# Shaping a minibinder against an AlpA family regulator

The target is an AlpA family transcriptional regulator from Rhodobacterales, modelled with this sequence: MKQIADERLLTRKEVEEAFGLSKRFLELAAVNGGGPIMIKIGRSVRYRASDIRSWIDDHAVKSTSQLPGLAR

The starting design is a helical minibinder of 75 residues: GLSREEQMSELLSKYVDRNAEKIGEARASFLRENHALVVRSLAADNENFEENARSLREDIAAGEAEARRRGLPLS

A model of the two together, with the target as the first chain:
Amino acid sequence: MKQIADERLLTRKEVEEAFGLSKRFLELAAVNGGGPIMIKIGRSVRYRASDIRSWIDDHAVKSTSQLPGLAR
Amino acid sequence: GLSREEQMSELLSKYVDRNAEKIGEARASFLRENHALVVRSLAADNENFEENARSLREDIAAGEAEARRRGLPLS
Repeated sequence: MKQIADERLLTRKEVEEAFGLSKRFLELAAVNGGGPIMIKIGRSVRYRASDIRSWIDDHAVKSTSQLPGLAR
Repeated sequence: GLSREEQMSELLSKYVDRNAEKIGEARASFLRENHALVVRSLAADNENFEENARSLREDIAAGEAEARRRGLPLS
């Protein structure tokens, strides 16, 4: 269920709480690539809620494998 | 004195102006077009406000130093 406005900027903690993508996954993806689009402001990192949803949709459609970094 | 949002607003504007080439036109345009939203997000992060502000000040200083080394005008 969609509870967060598309334009809202989320910290890694907020992404984990709202979408279940772990903070550890997001940190590793920032180093290795392959994660949601990340907005860097200095050393601060934010994610647009719409970008998180787009990433989940892309990975949920393409694979029967469990998505990387989803927290249960 | 300036509120946390006013401080962050000034820092964000200067960060973008001094670092546009490094961060890229797409990110610079995004940060300018969404200035208030970004400022609010950074300023509302109470646990990390001082670190967020310090990070921007350091990047402003680095951008200014780089421009001087390359002989580029400051924007």

The target site combines strands and loops. Its Leu9, Ile39 and Ile41 offer hydrophobic surface, while Glu7, Arg43, Ser44, Arg46 and Arg48 supply polar and charged groups. The binder meets them with Tyr15 from helix 1, side chains along helices 2 and 3, and Asp45 from a loop.

All structures and outcomes here are computed predictions, and none is confirmed by experiment. Each mutant is compared with the incumbent, the best design so far, and its mutations are kept only if it does better. Mutations are always in the binder, and target residues are marked as such.

## The polar edge and the hydrophobic patch

The mutant combining Asp45Glu and Asn52Tyr is a poorer predicted binder. Asp45 forms a salt bridge with target Arg46, whereas the longer glutamate rests against target Thr11. On helix 3, tyrosine gives up the hydrogen bond from Asn52 to target Ser44. Ser55 also loses its hold on target Arg43, and Leu56 on target Ile41, suggesting that the disturbance spreads along the helix.

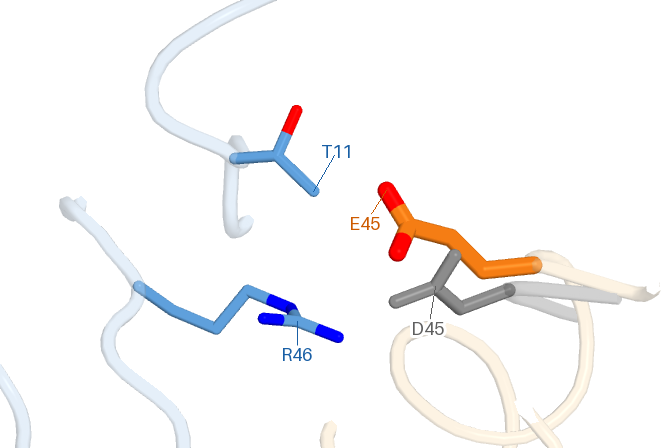
Asp45Glu is shown with the old side chain in gray, the new one in orange, and target Thr11 and Arg46 in blue. Only one of the repeated predictions is pictured each time, with dashes for its possible hydrogen bonds; the text counts only contacts that most of the models share.

Phe30Ile with Leu37Ile, both on helix 2, is predicted to be deleterious. Position 37 still touches target Glu7 and Leu9. The ring of Phe30, however, lies against target Ile39 and Arg48, and isoleucine only grazes that arginine. Lost aromatic surface is the likelier cause, though neither mutation is tested alone.

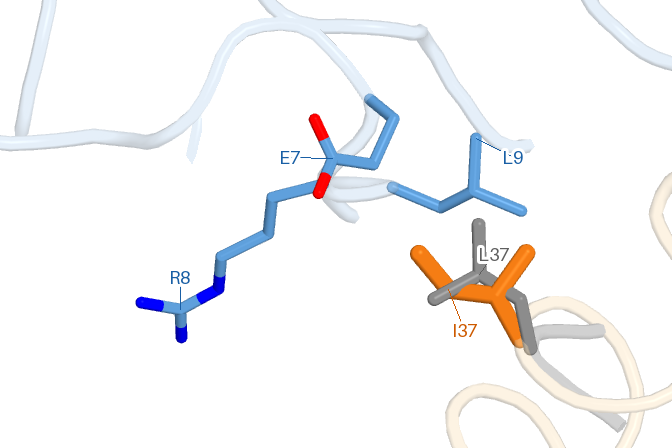
Leu37Ile appears beside target Glu7, Arg8 and Leu9.

Together, Tyr15His and Leu37Gly are predicted to impair binding. Tyr15 covers target Ile41 and Gly42 and hydrogen bonds to the glycine backbone, while the shorter histidine scarcely reaches the glycine. Removing the side chain at 37 leaves only a faint contact with target Leu9. Packing thins in both places, and either loss may matter.

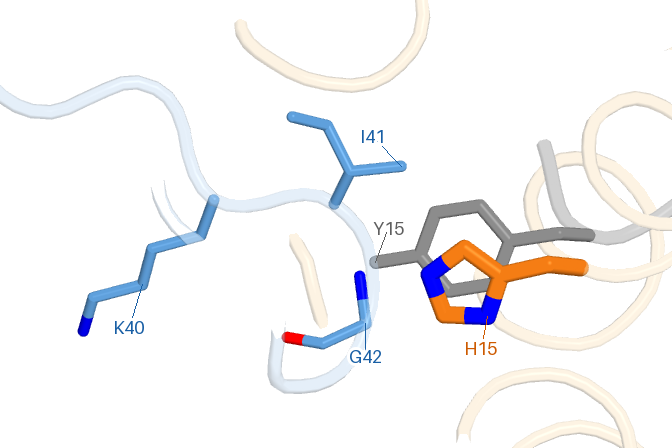
Tyr15His is drawn with target Lys40, Ile41 and Gly42.

## Contacts with the target arginines

On helix 3, Leu56Val and Glu58Trp yield a poorer predicted binder. Valine preserves the contact with target Ile41. Tryptophan removes the salt bridge from Glu58 to target Arg43 and finds no lasting partner, and the neighbouring Asp59 loses its bridge too. Leaving this arginine without its acidic partners plausibly explains the decline.

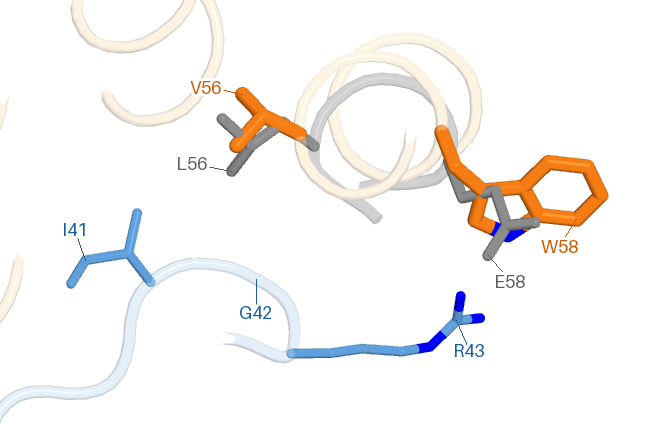
Leu56Val and Glu58Trp are shown with target Ile41, Gly42 and Arg43.

Ser41Asp paired with Asn52Val is predicted to be deleterious. On helix 2, Ser41 hydrogen bonds to target Arg46, but aspartate instead forms a salt bridge with target Arg8 and a hydrogen bond to the backbone of target Leu9. Valine cannot keep the hydrogen bond to target Ser44, and Val38 parts from target Ile41. The new interactions apparently do not repay these losses.

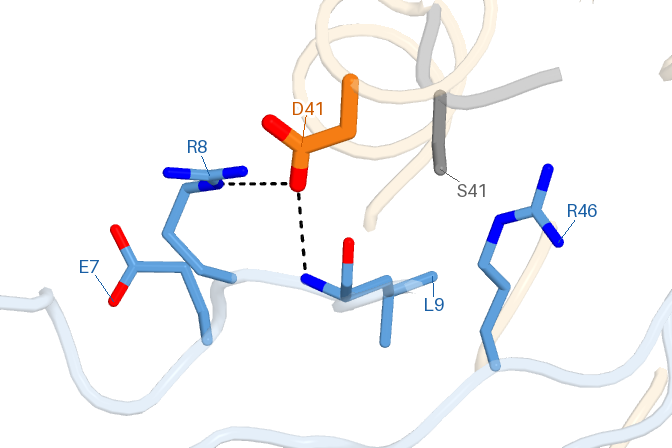
Ser41Asp appears among target Glu7, Arg8, Leu9 and Arg46.

For Asp45Glu with Leu56Phe, the predicted effect is neutral. Glutamate keeps the salt bridge to target Arg46 this time, so its earlier loss seems to depend on the accompanying mutation. Phenylalanine, like leucine, touches target Ile41, and Leu31 joins it there. Ser41 gains a hydrogen bond to the backbone of target Leu9, but Phe30 leaves target Arg48 and Ser55 loses its bond to the backbone of target Arg43. The changes appear to cancel, and the starting design remains the incumbent.

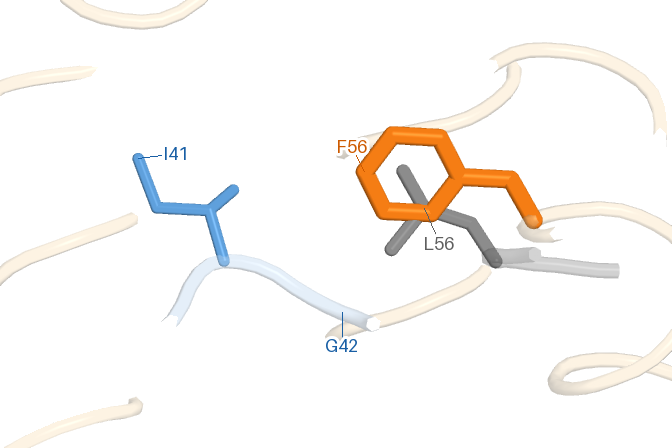
Leu56Phe is drawn beside target Ile41 and Gly42.

## Helix 2 and its neighbours

Tyr15Arg, Val38Lys and Asp59Glu together are predicted to impair binding severely. The mutant cannot be placed reliably on the target, so only the old contacts offer clues. Tyr15 and Val38 both touch target Ile41, and Val38 also meets target Leu9. Positive charges probably suit this hydrophobic patch badly, especially with target arginines nearby. Asp59Glu retains the charge that pairs with target Arg43, but its share of the effect is unknown.

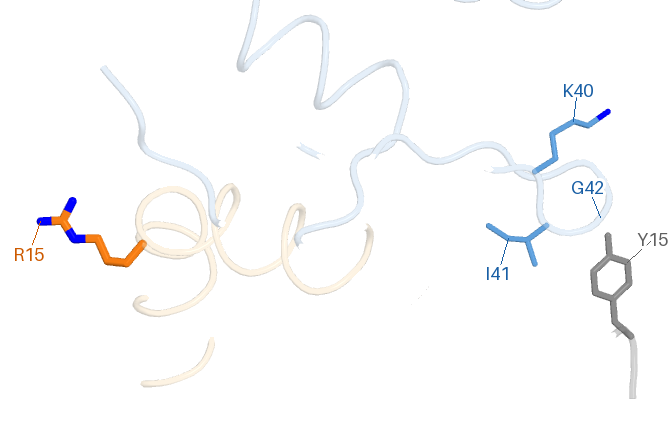
Tyr15Arg is overlaid on the incumbent's pose, with target Lys40, Ile41 and Gly42.

The mutant carrying Leu37Tyr and Ser41Tyr is a far poorer predicted binder. No dependable arrangement of the complex emerges. In the incumbent these positions lie a helical turn apart, with Leu37 against target Glu7 and Leu9 and Ser41 bonded to target Arg46. Large rings here may hold helix 2 away from the surface.

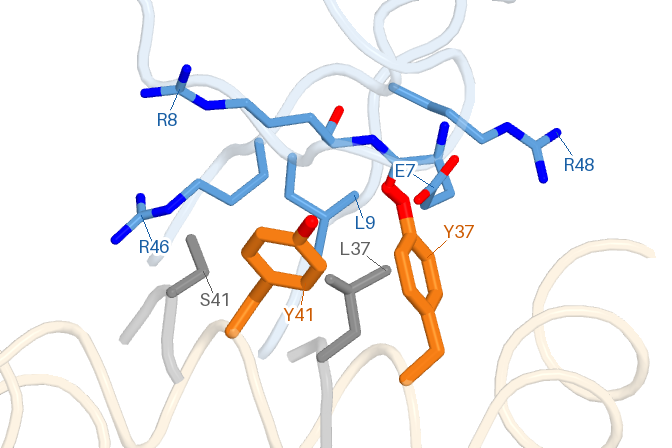
Leu37Tyr and Ser41Tyr are shown with target Glu7, Arg8, Leu9, Arg46 and Arg48.

Combining Leu37Phe, Ser41Glu and Leu56Thr is predicted to be strongly deleterious. The binding geometry is again uncertain. Both helix 2 positions grow, while threonine offers target Ile41 less hydrophobic surface than leucine does. Glutamate could in principle pair with target Arg46, but crowding may outweigh that attraction.

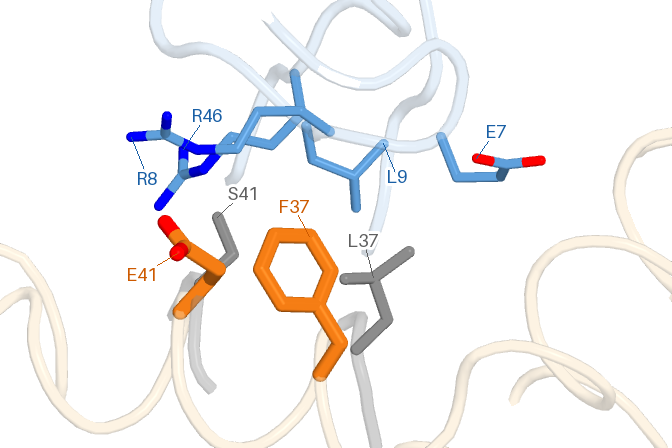
Leu37Phe and Ser41Glu appear with target Glu7, Arg8, Leu9 and Arg46.

His35Phe with Val38Ala, both on helix 2, is predicted to improve binding, and this mutant becomes the incumbent. Position 35 has no persistent target contact before or after. Alanine at 38 gives up target Leu9 but keeps target Ile41, which Leu12 and Leu31 now also reach, and Ser41 gains a hydrogen bond to the backbone of target Leu9. In exchange, Tyr15 and Ser55 lose their hydrogen bonds to the target backbone, and Leu56 leaves target Ile41. A smaller residue at 38 may let helix 2 settle more favorably, although Phe35 could also contribute through the binder's fold.

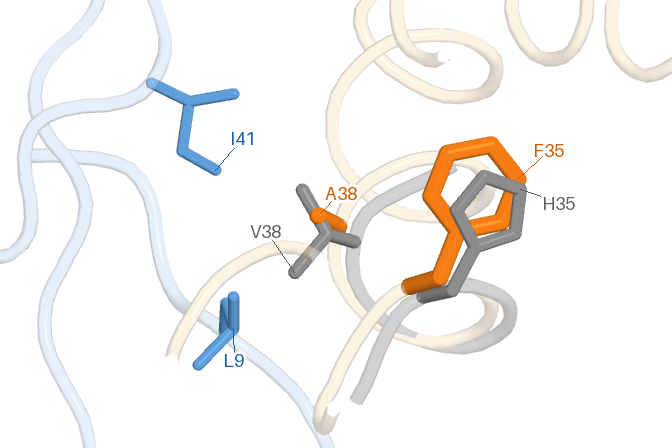
Val38Ala and His35Phe are drawn with target Leu9 and Ile41.

On this background, Ser41Tyr and Asp59Gln give a much poorer predicted binder. Its position on the target is unresolved. Ser41 in the incumbent hydrogen bonds to both target Arg46 and the backbone of target Leu9, a fit that tyrosine is unlikely to reproduce. Glutamine also removes a charge facing target Arg43. Both mutants containing Tyr41 fare very badly, which implicates its bulk without isolating it.

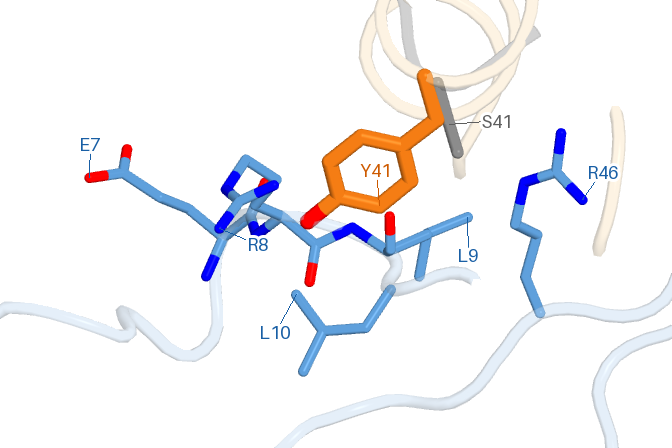
Ser41Tyr is laid onto the incumbent's pose near target Glu7, Arg8, Leu9, Leu10 and Arg46.

Leu37Pro, Arg54Gln and Ser75Pro are jointly predicted to be beneficial, and all three are carried forward. Leu37 in the incumbent touches target Leu9, whereas proline touches target Glu7. Positions 54, on helix 3, and 75, at the chain's end, make no sustained target contact in either form. Tyr15 recovers its packing against target Ile41, and both Tyr15 and Ser55 regain their hydrogen bonds to the target backbone. Meanwhile Leu12 leaves target Ile41, and Asp59 loses its bridge to target Arg43. Proline often bends a helix and might adjust the fit here, but the gain belongs to the set as a whole.

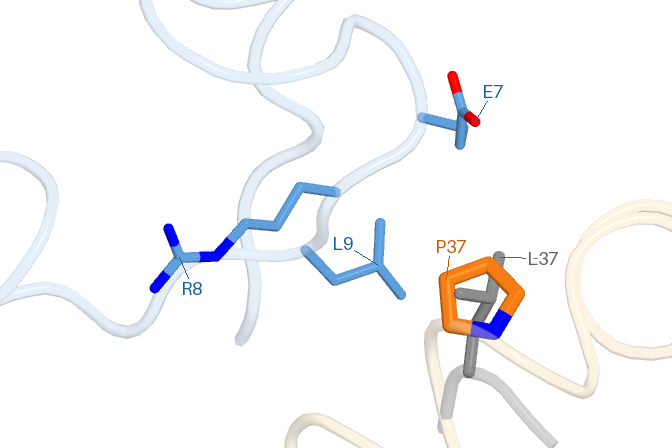
Leu37Pro appears beside target Glu7, Arg8 and Leu9.

## From the periphery to the central patch

The loop mutations Leu2Pro and Asn46Val are predicted to impair binding greatly. Neither original residue is in stable contact with the target, and the mutant has no trustworthy placement, so contacts do not explain the result. One possibility is that valine, which tolerates fewer backbone shapes than asparagine, distorts the loop carrying Asp45.

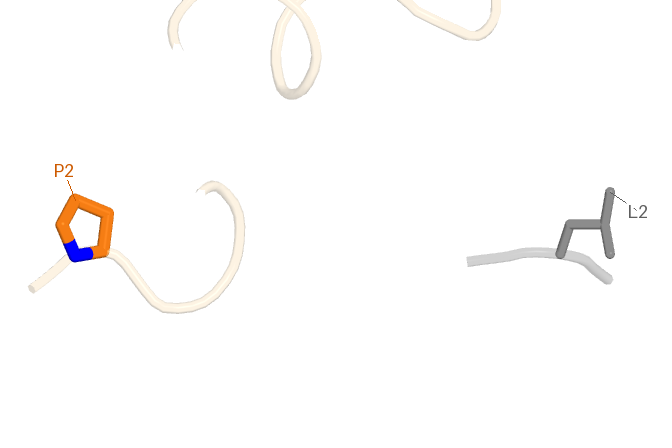
Leu2Pro is overlaid on the incumbent's pose, with no target residue near enough to draw.

Lys14Leu on helix 1 and Arg40Glu on helix 2 produce a better predicted binder, which replaces the incumbent. Neither position engages the target consistently, before or after, so direct contacts offer no explanation. Both mutations make the binder's net charge more negative, which may suit a site rich in arginine.

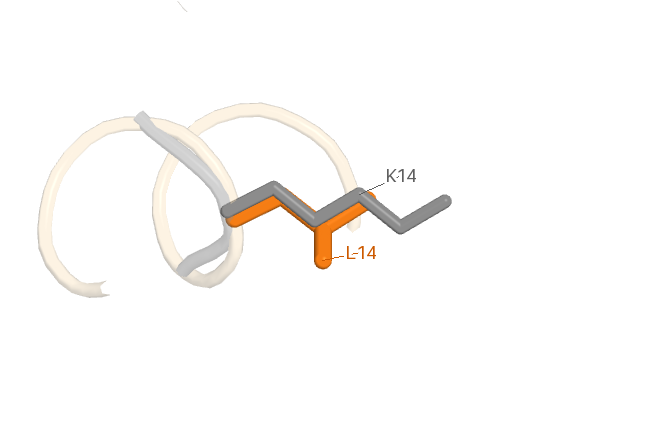
Lys14Leu is shown with no target residue within drawing distance.

Ser13Arg with Asn46Val is predicted to be highly deleterious. Ser13 on helix 1, like Asn46, has no regular partner on the target, and the modelled complex is too uncertain to interpret. Asn46Val is common to two sharp declines, which makes it the leading suspect, although added positive charge at 13 may also play a part.

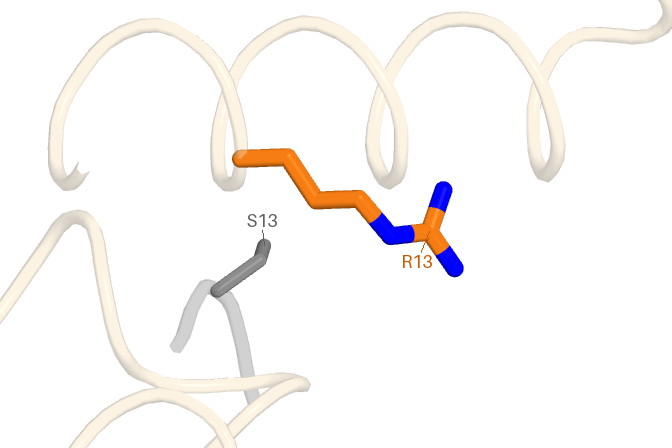
Ser13Arg is laid onto the incumbent's pose, with no target residue close enough to show.

Introducing Tyr15Glu and Leu42Trp makes a far poorer predicted binder. No well-defined complex results. In the incumbent, Tyr15 and the helix 2 residue Leu42 both lie against target Ile41, and Tyr15 also bonds to the backbone of target Gly42. Glutamate replaces an aromatic surface with a charge, and tryptophan may be too large for the space that leucine fills.

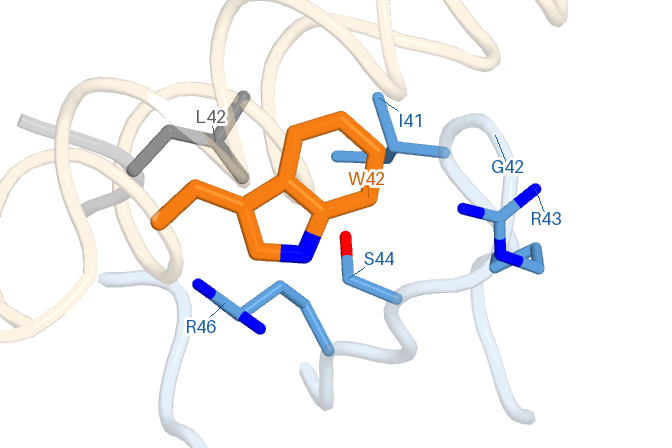
Leu42Trp is superimposed on the incumbent's pose with target Ile41, Gly42, Arg43, Ser44 and Arg46.

## The interface as a whole

The best design carries Lys14Leu, His35Phe, Leu37Pro, Val38Ala, Arg40Glu, Arg54Gln and Ser75Pro. It is a far better predicted binder than the starting design, and its interface is modelled with confidence.

Its sequence is: GLSREEQMSELLSLYVDRNAEKIGEARASFLRENFAPAVESLAADNENFEENAQSLREDIAAGEAEARRRGLPLP

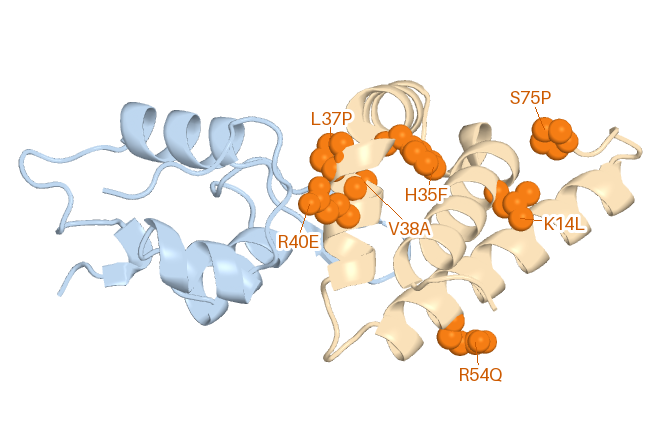
The final complex shows the target in pale blue and the binder in pale orange, with side chains that differ from the start as orange spheres.

The predictions favor hydrophobic cover for target Ile41, supplied by Tyr15, Leu31, Leu42 and Leu56, with the tyrosine also bonding to the backbone of target Gly42. The aromatic Phe30 extends this cover over target Leu9, Ile39 and Arg48, while Arg27 rests against target Lys40. Along helix 2, the best design uses compact residues: Pro37 against target Glu7, Ala38, and Ser41, which hydrogen bonds to target Arg46 and the backbone of target Leu9.

Around this core, the predictions favor acidic partners for the target's arginines, with Asp45 at target Arg46 and Glu58 at target Arg43, whose backbone also bonds to Ser55. The Asp59 bridge appears dispensable while Glu58 keeps its own. The changes to avoid are charges at 15 and 38, bulky residues at 37, 41 and 42, loss of the ring at 30 or the acid at 58, and replacement of Asn46 with valine or Asn52 with valine or tyrosine. Because every mutant combines mutations, each of these preferences remains an inference.